Sequence changes in a minibinder against a Thermococcus metallo-hydrolase

A phenylalanine, set in a loop rich in lysine, arginine and histidine, marks the site considered here on an MBL fold metallo-hydrolase from Thermococcus. All structures and binding outcomes below come from a model's predictions, and none has been measured experimentally.

Target sequence: MVKIYTLVDDYSGYESPFLGHHGISFLIEHRGKRILFDTGQSEKPVLYNMSMLGLEPEDIDYIFLSHCHYDHTGGLLGMLKAIKKRVPIVAHPLIFRKHFITKPYLRHVGIPFSKGEIEKFGDLYLVDEPFQIVEGIYLTGEIRKREDFEKATLDLYTVKDGKVVRDELLDDMSLVVNIREELVIISGCSHA

Starting minibinder, 64 residues: MEEYEEYVYVVPFKKSLEDLENDEFMSVLQEAKEKLGLGDDAKLIEISDSPDGITVRFLQEIEN

Each mutant is made from the best design so far, called the parent, and all changes are in the binder. The first parent is the starting design, which cannot be placed on the target with confidence.

The first mutant combines E46D and I47Y in the binder's second strand, where neither original residue has contacts that can be assigned. Predicted affinity falls. The mutant also lacks a reliable placement, so contacts cannot say whether the shorter acid or the added aromatic ring is responsible.

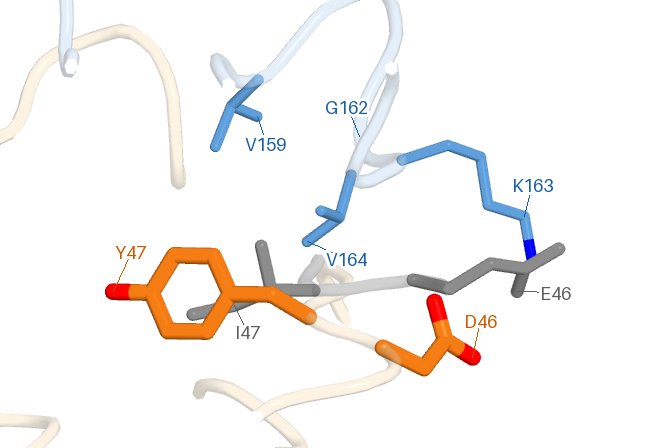
E46D and I47Y beside target V159, G162, K163 and V164, with old side chains in gray, new ones in orange and target residues in blue. Dashes in these pictures mark polar contacts in a single prediction; the discussion ignores those that don't recur across predictions.

F13R, in a loop, is paired with K43F, in the second strand, again at positions without known partners. The pair is predicted to be neutral, and the parent is kept. Removing an aromatic ring in one place and adding one in another leaves the binding mode unresolved.

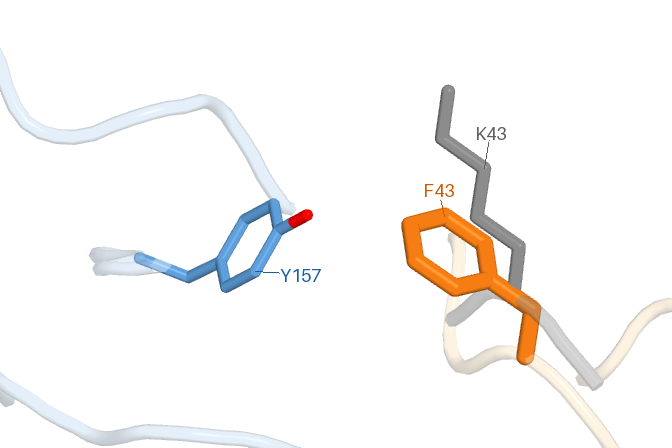
K43F with target Y157.

I47Y is next made alone, replacing an isoleucine whose contacts are still undefined. The change is predicted to be deleterious. No dependable pose emerges to explain why, but the tyrosine is unfavorable without E46D and could account for the first mutant's result.

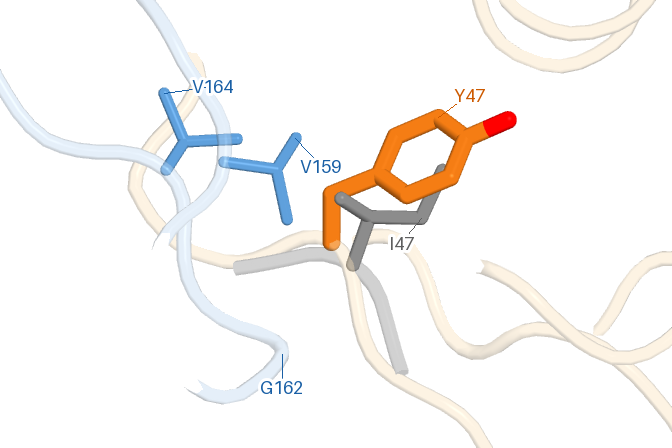
I47Y near target V159, G162 and V164.

E46N replaces the neighboring glutamate, also without assigned contacts, with a shorter, uncharged amide. Predicted affinity is essentially unchanged. The asparagine is modelled with a hydrogen bond to the backbone of target G162, but this brings no evident advantage and the change is not retained.

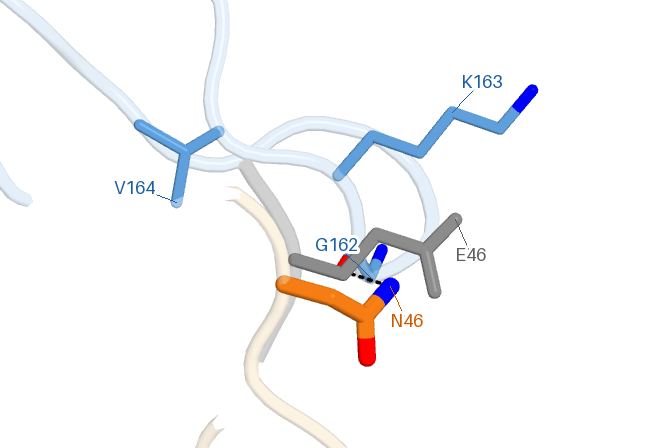
E46N alongside target G162, K163 and V164.

I47V shortens the same unplaced isoleucine by one carbon while keeping its branched shape. Predicted affinity rises, and this mutant becomes the parent. The binder now has a defined position, with V47 resting against target V159 and forming a main-chain hydrogen bond with target G162. Valine suits a strand, and since it outperforms isoleucine, which outperforms tyrosine, a compact side chain probably makes it easier for the two backbones to meet.

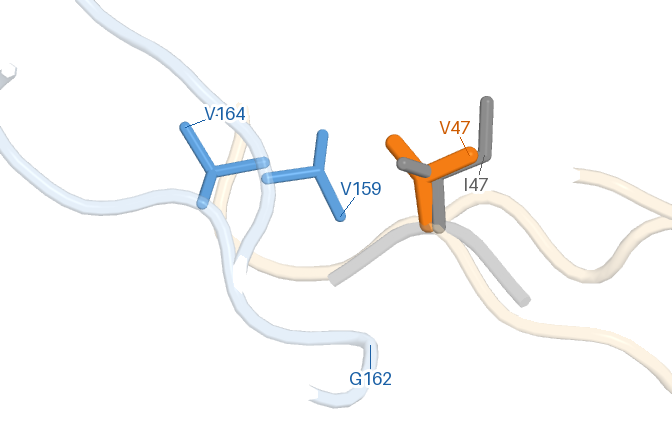
I47V with target V159, G162 and V164.

D40Q alters a binder loop residue that only grazes target K103 and P104. The change is predicted to be neutral and is set aside. Glutamine makes the same marginal contact, suggesting that the aspartate's charge gains little from the nearby lysine.

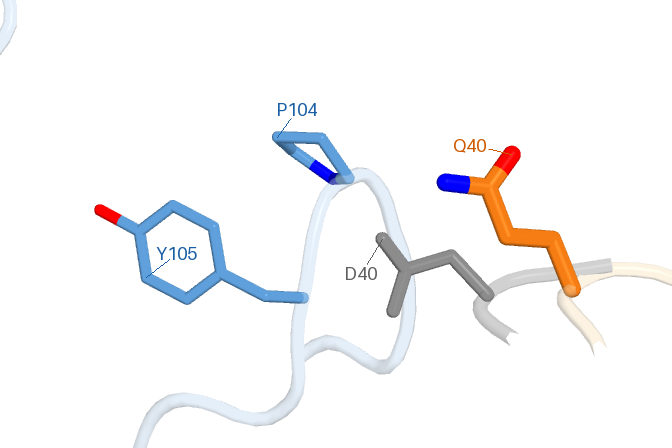
D40Q near target P104 and Y105.

F25V changes a phenylalanine in the binder's first helix that lies against target K98, F100 and V159. Predicted affinity falls sharply, and the binder can no longer be placed reliably. The ring probably ties together two segments of the target, covering the phenylalanine and lysine of the loop as well as the valine of the strand. A valine in its place has much less reach and is also less favorable in a helix.

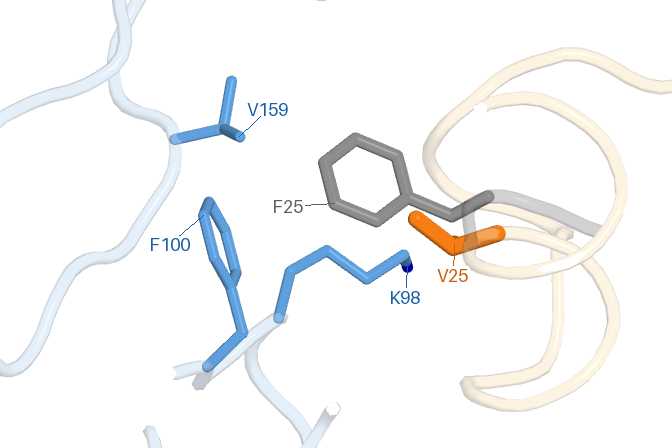
F25V among target K98, F100 and V159.

Q30L, farther along that helix, replaces a glutamine in glancing contact with target L106. Predicted affinity holds steady, and the parent stays. The leucine does settle against L106, but additional nonpolar contact at this position appears to offer no net gain.

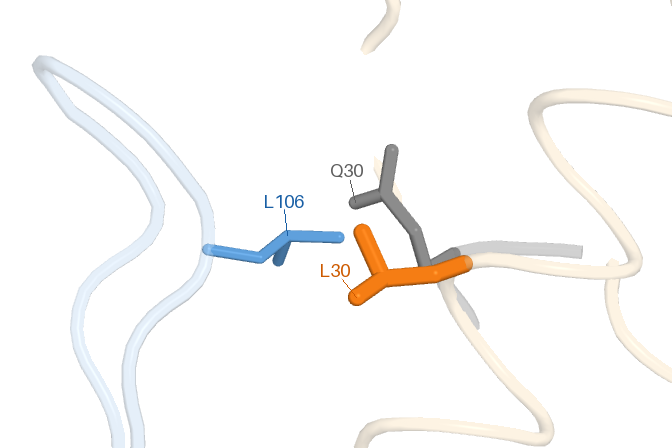
Q30L beside target L106.

L44I and S48Q are made together in the second strand. In the parent, L44 contacts target F100 and V164, while S48 just brushes target G162. The pair is predicted to be beneficial, and both changes are carried forward. I44 keeps the contact with V164 but not with F100, and Q48 lies more fully against G162. The beta-branched isoleucine may stabilize the strand, or the longer glutamine may add useful surface, but their contributions cannot be separated.

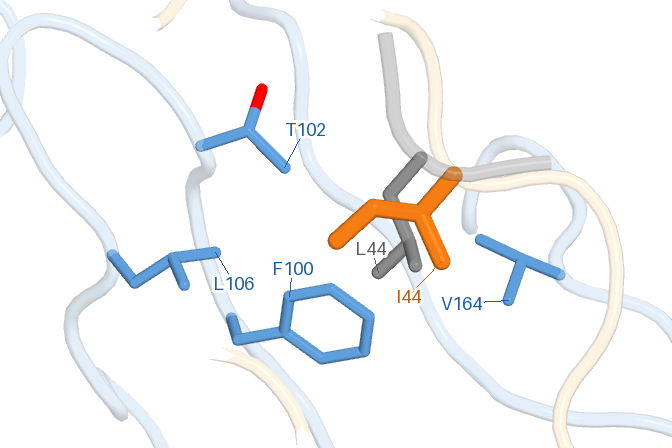
L44I with target F100, T102, L106 and V164.

M26A truncates a helix residue that touches target F100, L106, R107 and H108. Predicted affinity falls, so methionine is retained. Alanine scarcely reaches L106, and binder Q30 also loses its packing there, although binder V47 gains contact with target V159. The long, flexible methionine seems to fill a space along the target loop that a methyl group leaves open.

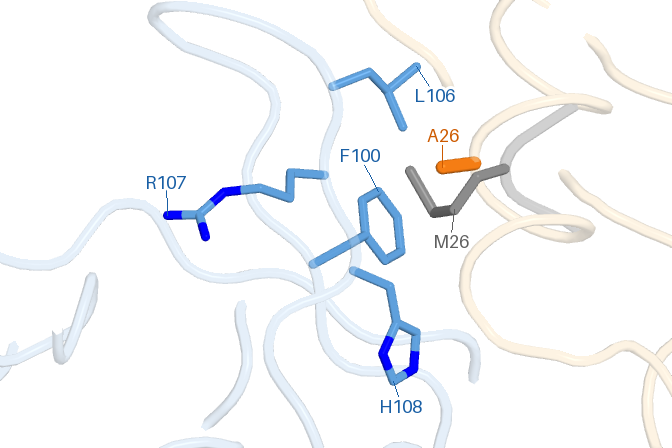
M26A facing target F100, L106, R107 and H108.

F25Q puts a polar amide in place of the ring that spans target K98, F100 and V159. The change is predicted to be strongly deleterious, and the pose again becomes uncertain. Glutamine is longer than valine and well suited to a helix, so the two results together point to loss of the broad nonpolar ring as the likely cause.

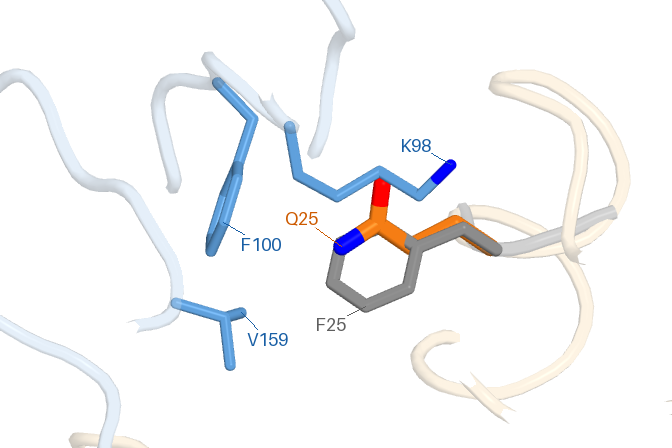
F25Q, laid onto the parent's pose, with target K98, F100 and V159.

E21S, D23E and T55L arrive in one mutant. Binder E21, in the loop before the first helix, lightly touches target K98 and S114, whereas D23 in the helix and T55 in the third strand have no consistent partner. Predicted affinity rises, and all three changes enter the parent. S21 now sits against target F113 and S114, E23 reaches target H108 and P112, and L55 still makes no lasting contact.

Nearby binder residues adjust as well. L17 gains a backbone hydrogen bond to target K98, and N22 exchanges its hydrogen bond to target H108 for bonds to the backbone of R97 and H99, while Q48 loses contact with target G162. The smaller serine and longer glutamate may let the start of the helix seat more closely, although no single change can be credited.

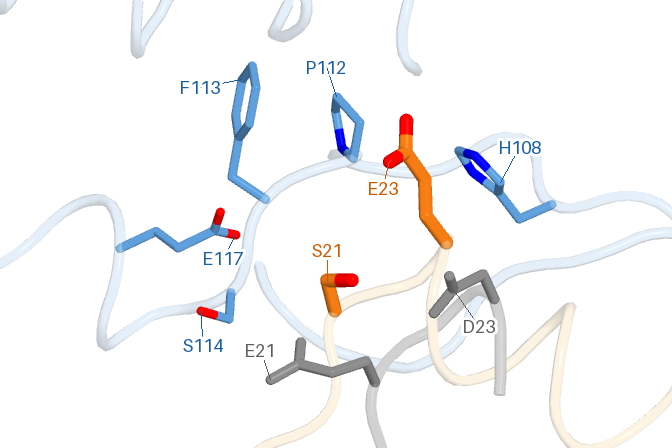
E21S and D23E with target H108, P112, F113, S114 and E117.

V47Y enlarges the strand residue that contacts target V159 and bonds to the backbone of G162. A large fall in predicted affinity follows, and valine stays. Tyrosine preserves both interactions, but elsewhere binder Q30 and I44 lose their packing against target L106, while binder L17 and I44 gain contacts with target K98 and F100, respectively. The local contacts do not explain so large a loss. The bulky ring may shift the binder's seating, consistent with the earlier preference for a small residue here.

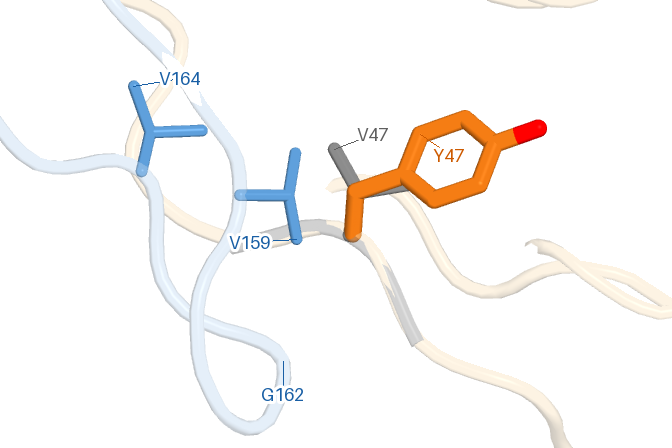
V47Y beside target V159, G162 and V164.

N22G is combined with I44V. In the parent, N22 hydrogen-bonds to the backbone of target R97, H99 and I111 and leans on H108, while I44 contacts target L106 and V164. The combination is predicted to be neutral and is not adopted. G22 forms a main-chain hydrogen bond with target P112, and V44 keeps only V164. Binder S21 loses target F113 and S114, and binder E23 loses target H108. The new backbone bond may offset these losses, and the asparagine's network appears replaceable, at least alongside I44V.

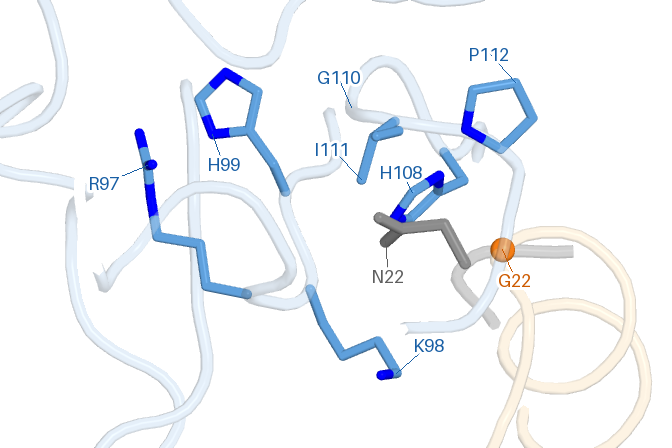
N22G with target R97, K98, H99, H108, G110, I111 and P112.

N22D and F25W change both the asparagine that bonds to the target backbone and the phenylalanine that covers target K98, F100 and V159. Predicted affinity falls steeply, leaving the parent in place. D22 touches target H108 and P112 without the former hydrogen bonds, and W25 keeps the phenylalanine's partners while adding H108. Binder S21 and E23 lose the same contacts as in the preceding neutral mutant, so those losses alone are an unlikely cause. Aspartate cannot donate hydrogen bonds to backbone carbonyls and tryptophan may be too large, but neither change is tested alone.

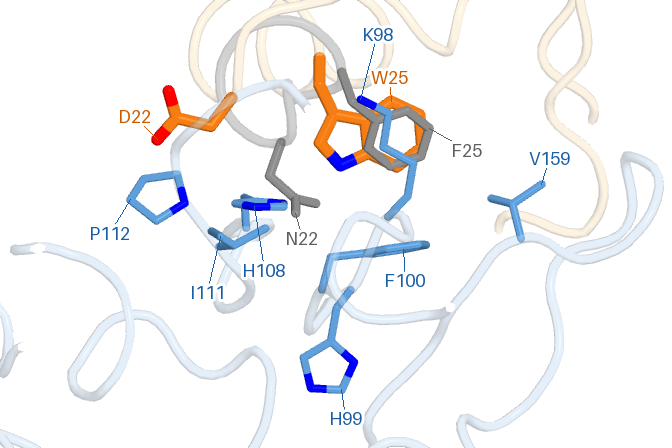
N22D and F25W among target K98, H99, F100, H108, I111, P112 and V159.

K43E reverses the charge of a second-strand residue that has no persistent contact with the target. Predicted affinity stays about level, and the lysine is kept. Glutamate likewise finds no partner, which probably explains the tolerance. Binder Q30 loses its hydrogen bond to the backbone of target L106 without evident cost.

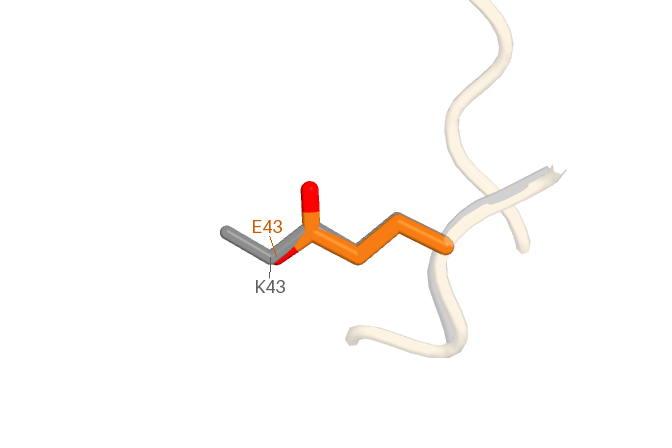
K43E, with no target residue close enough to be drawn.

N22Y, L29Y and K33M all lie in the first helix. Beforehand, N22 bonds to the backbone of target R97, H99 and I111, L29 rests on target L106, and K33 only skims that leucine. Together the changes are predicted to be highly deleterious. Y22 contacts target H108 and P112 and makes a main-chain bond with P112, Y29 remains on L106, and M33 has no stable contact. Binder S21 and E23 again lose packing. Because glycine at position 22 makes the same backbone bond in a neutral mutant, the bulk of one or both tyrosines is a plausible cause, though a contribution from K33M cannot be excluded.

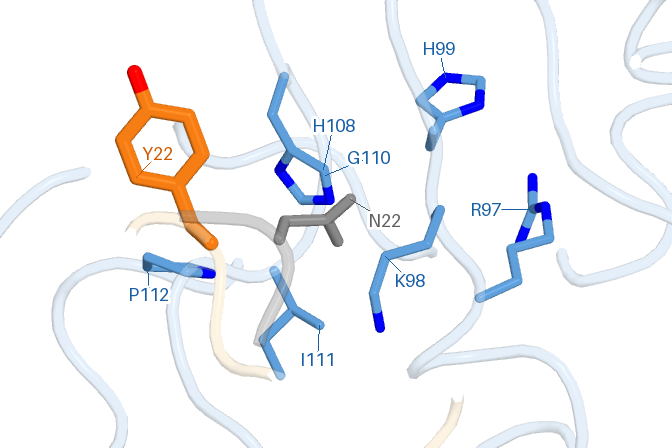
N22Y with target R97, K98, H99, H108, G110, I111 and P112.

The best design overall carries E21S, D23E, L44I, I47V, S48Q and T55L. Its predicted affinity is far above that of the starting design, and its interface is modelled with confidence.

Final sequence: MEEYEEYVYVVPFKKSLEDLSNEEFMSVLQEAKEKLGLGDDAKIIEVQDSPDGILVRFLQEIEN

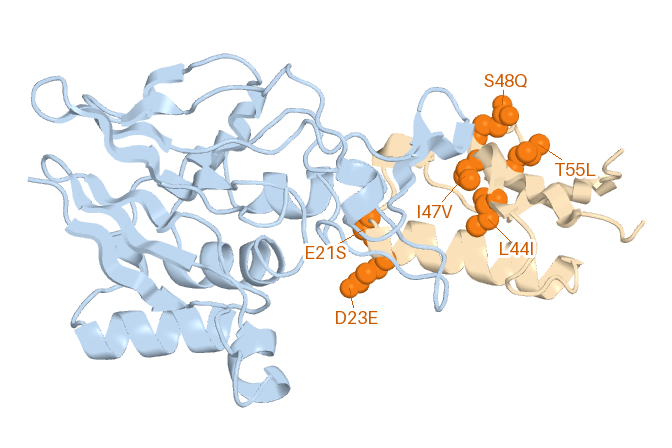
The whole final complex, with the target in pale blue, the binder in pale orange and side chains that differ from the start as orange spheres.

The predictions favor a binder that lays a helix against the target loop from R97 to S114 and pairs a strand with the target backbone at G162 and V164. On the helix, the clearest preferences are phenylalanine at position 25, spanning target K98, F100 and V159, and a long nonpolar side chain such as methionine at 26, reaching target F100 and L106 through H108. Binder L29 and Q30 cover target L106. On the strand, I45 and V47 supply the backbone hydrogen bonds, E46 lies against target K163, and position 47 does best with a compact valine. A branched aliphatic residue at 44 meets target V164, with isoleucine favored jointly with Q48.

At the start of the helix, serine at 21 and glutamate at 23 are favored as part of a set that includes L55. Asparagine at 22 can bond to the target loop's backbone, although glycine is tolerated in the one combination tried. The predictions argue against removing the ring at 25, trimming 26 to alanine or placing tyrosine at 47, and against the combinations N22D with F25W and N22Y with L29Y and K33M. The changes tried at peripheral binder positions 40 and 43 make little difference to predicted affinity.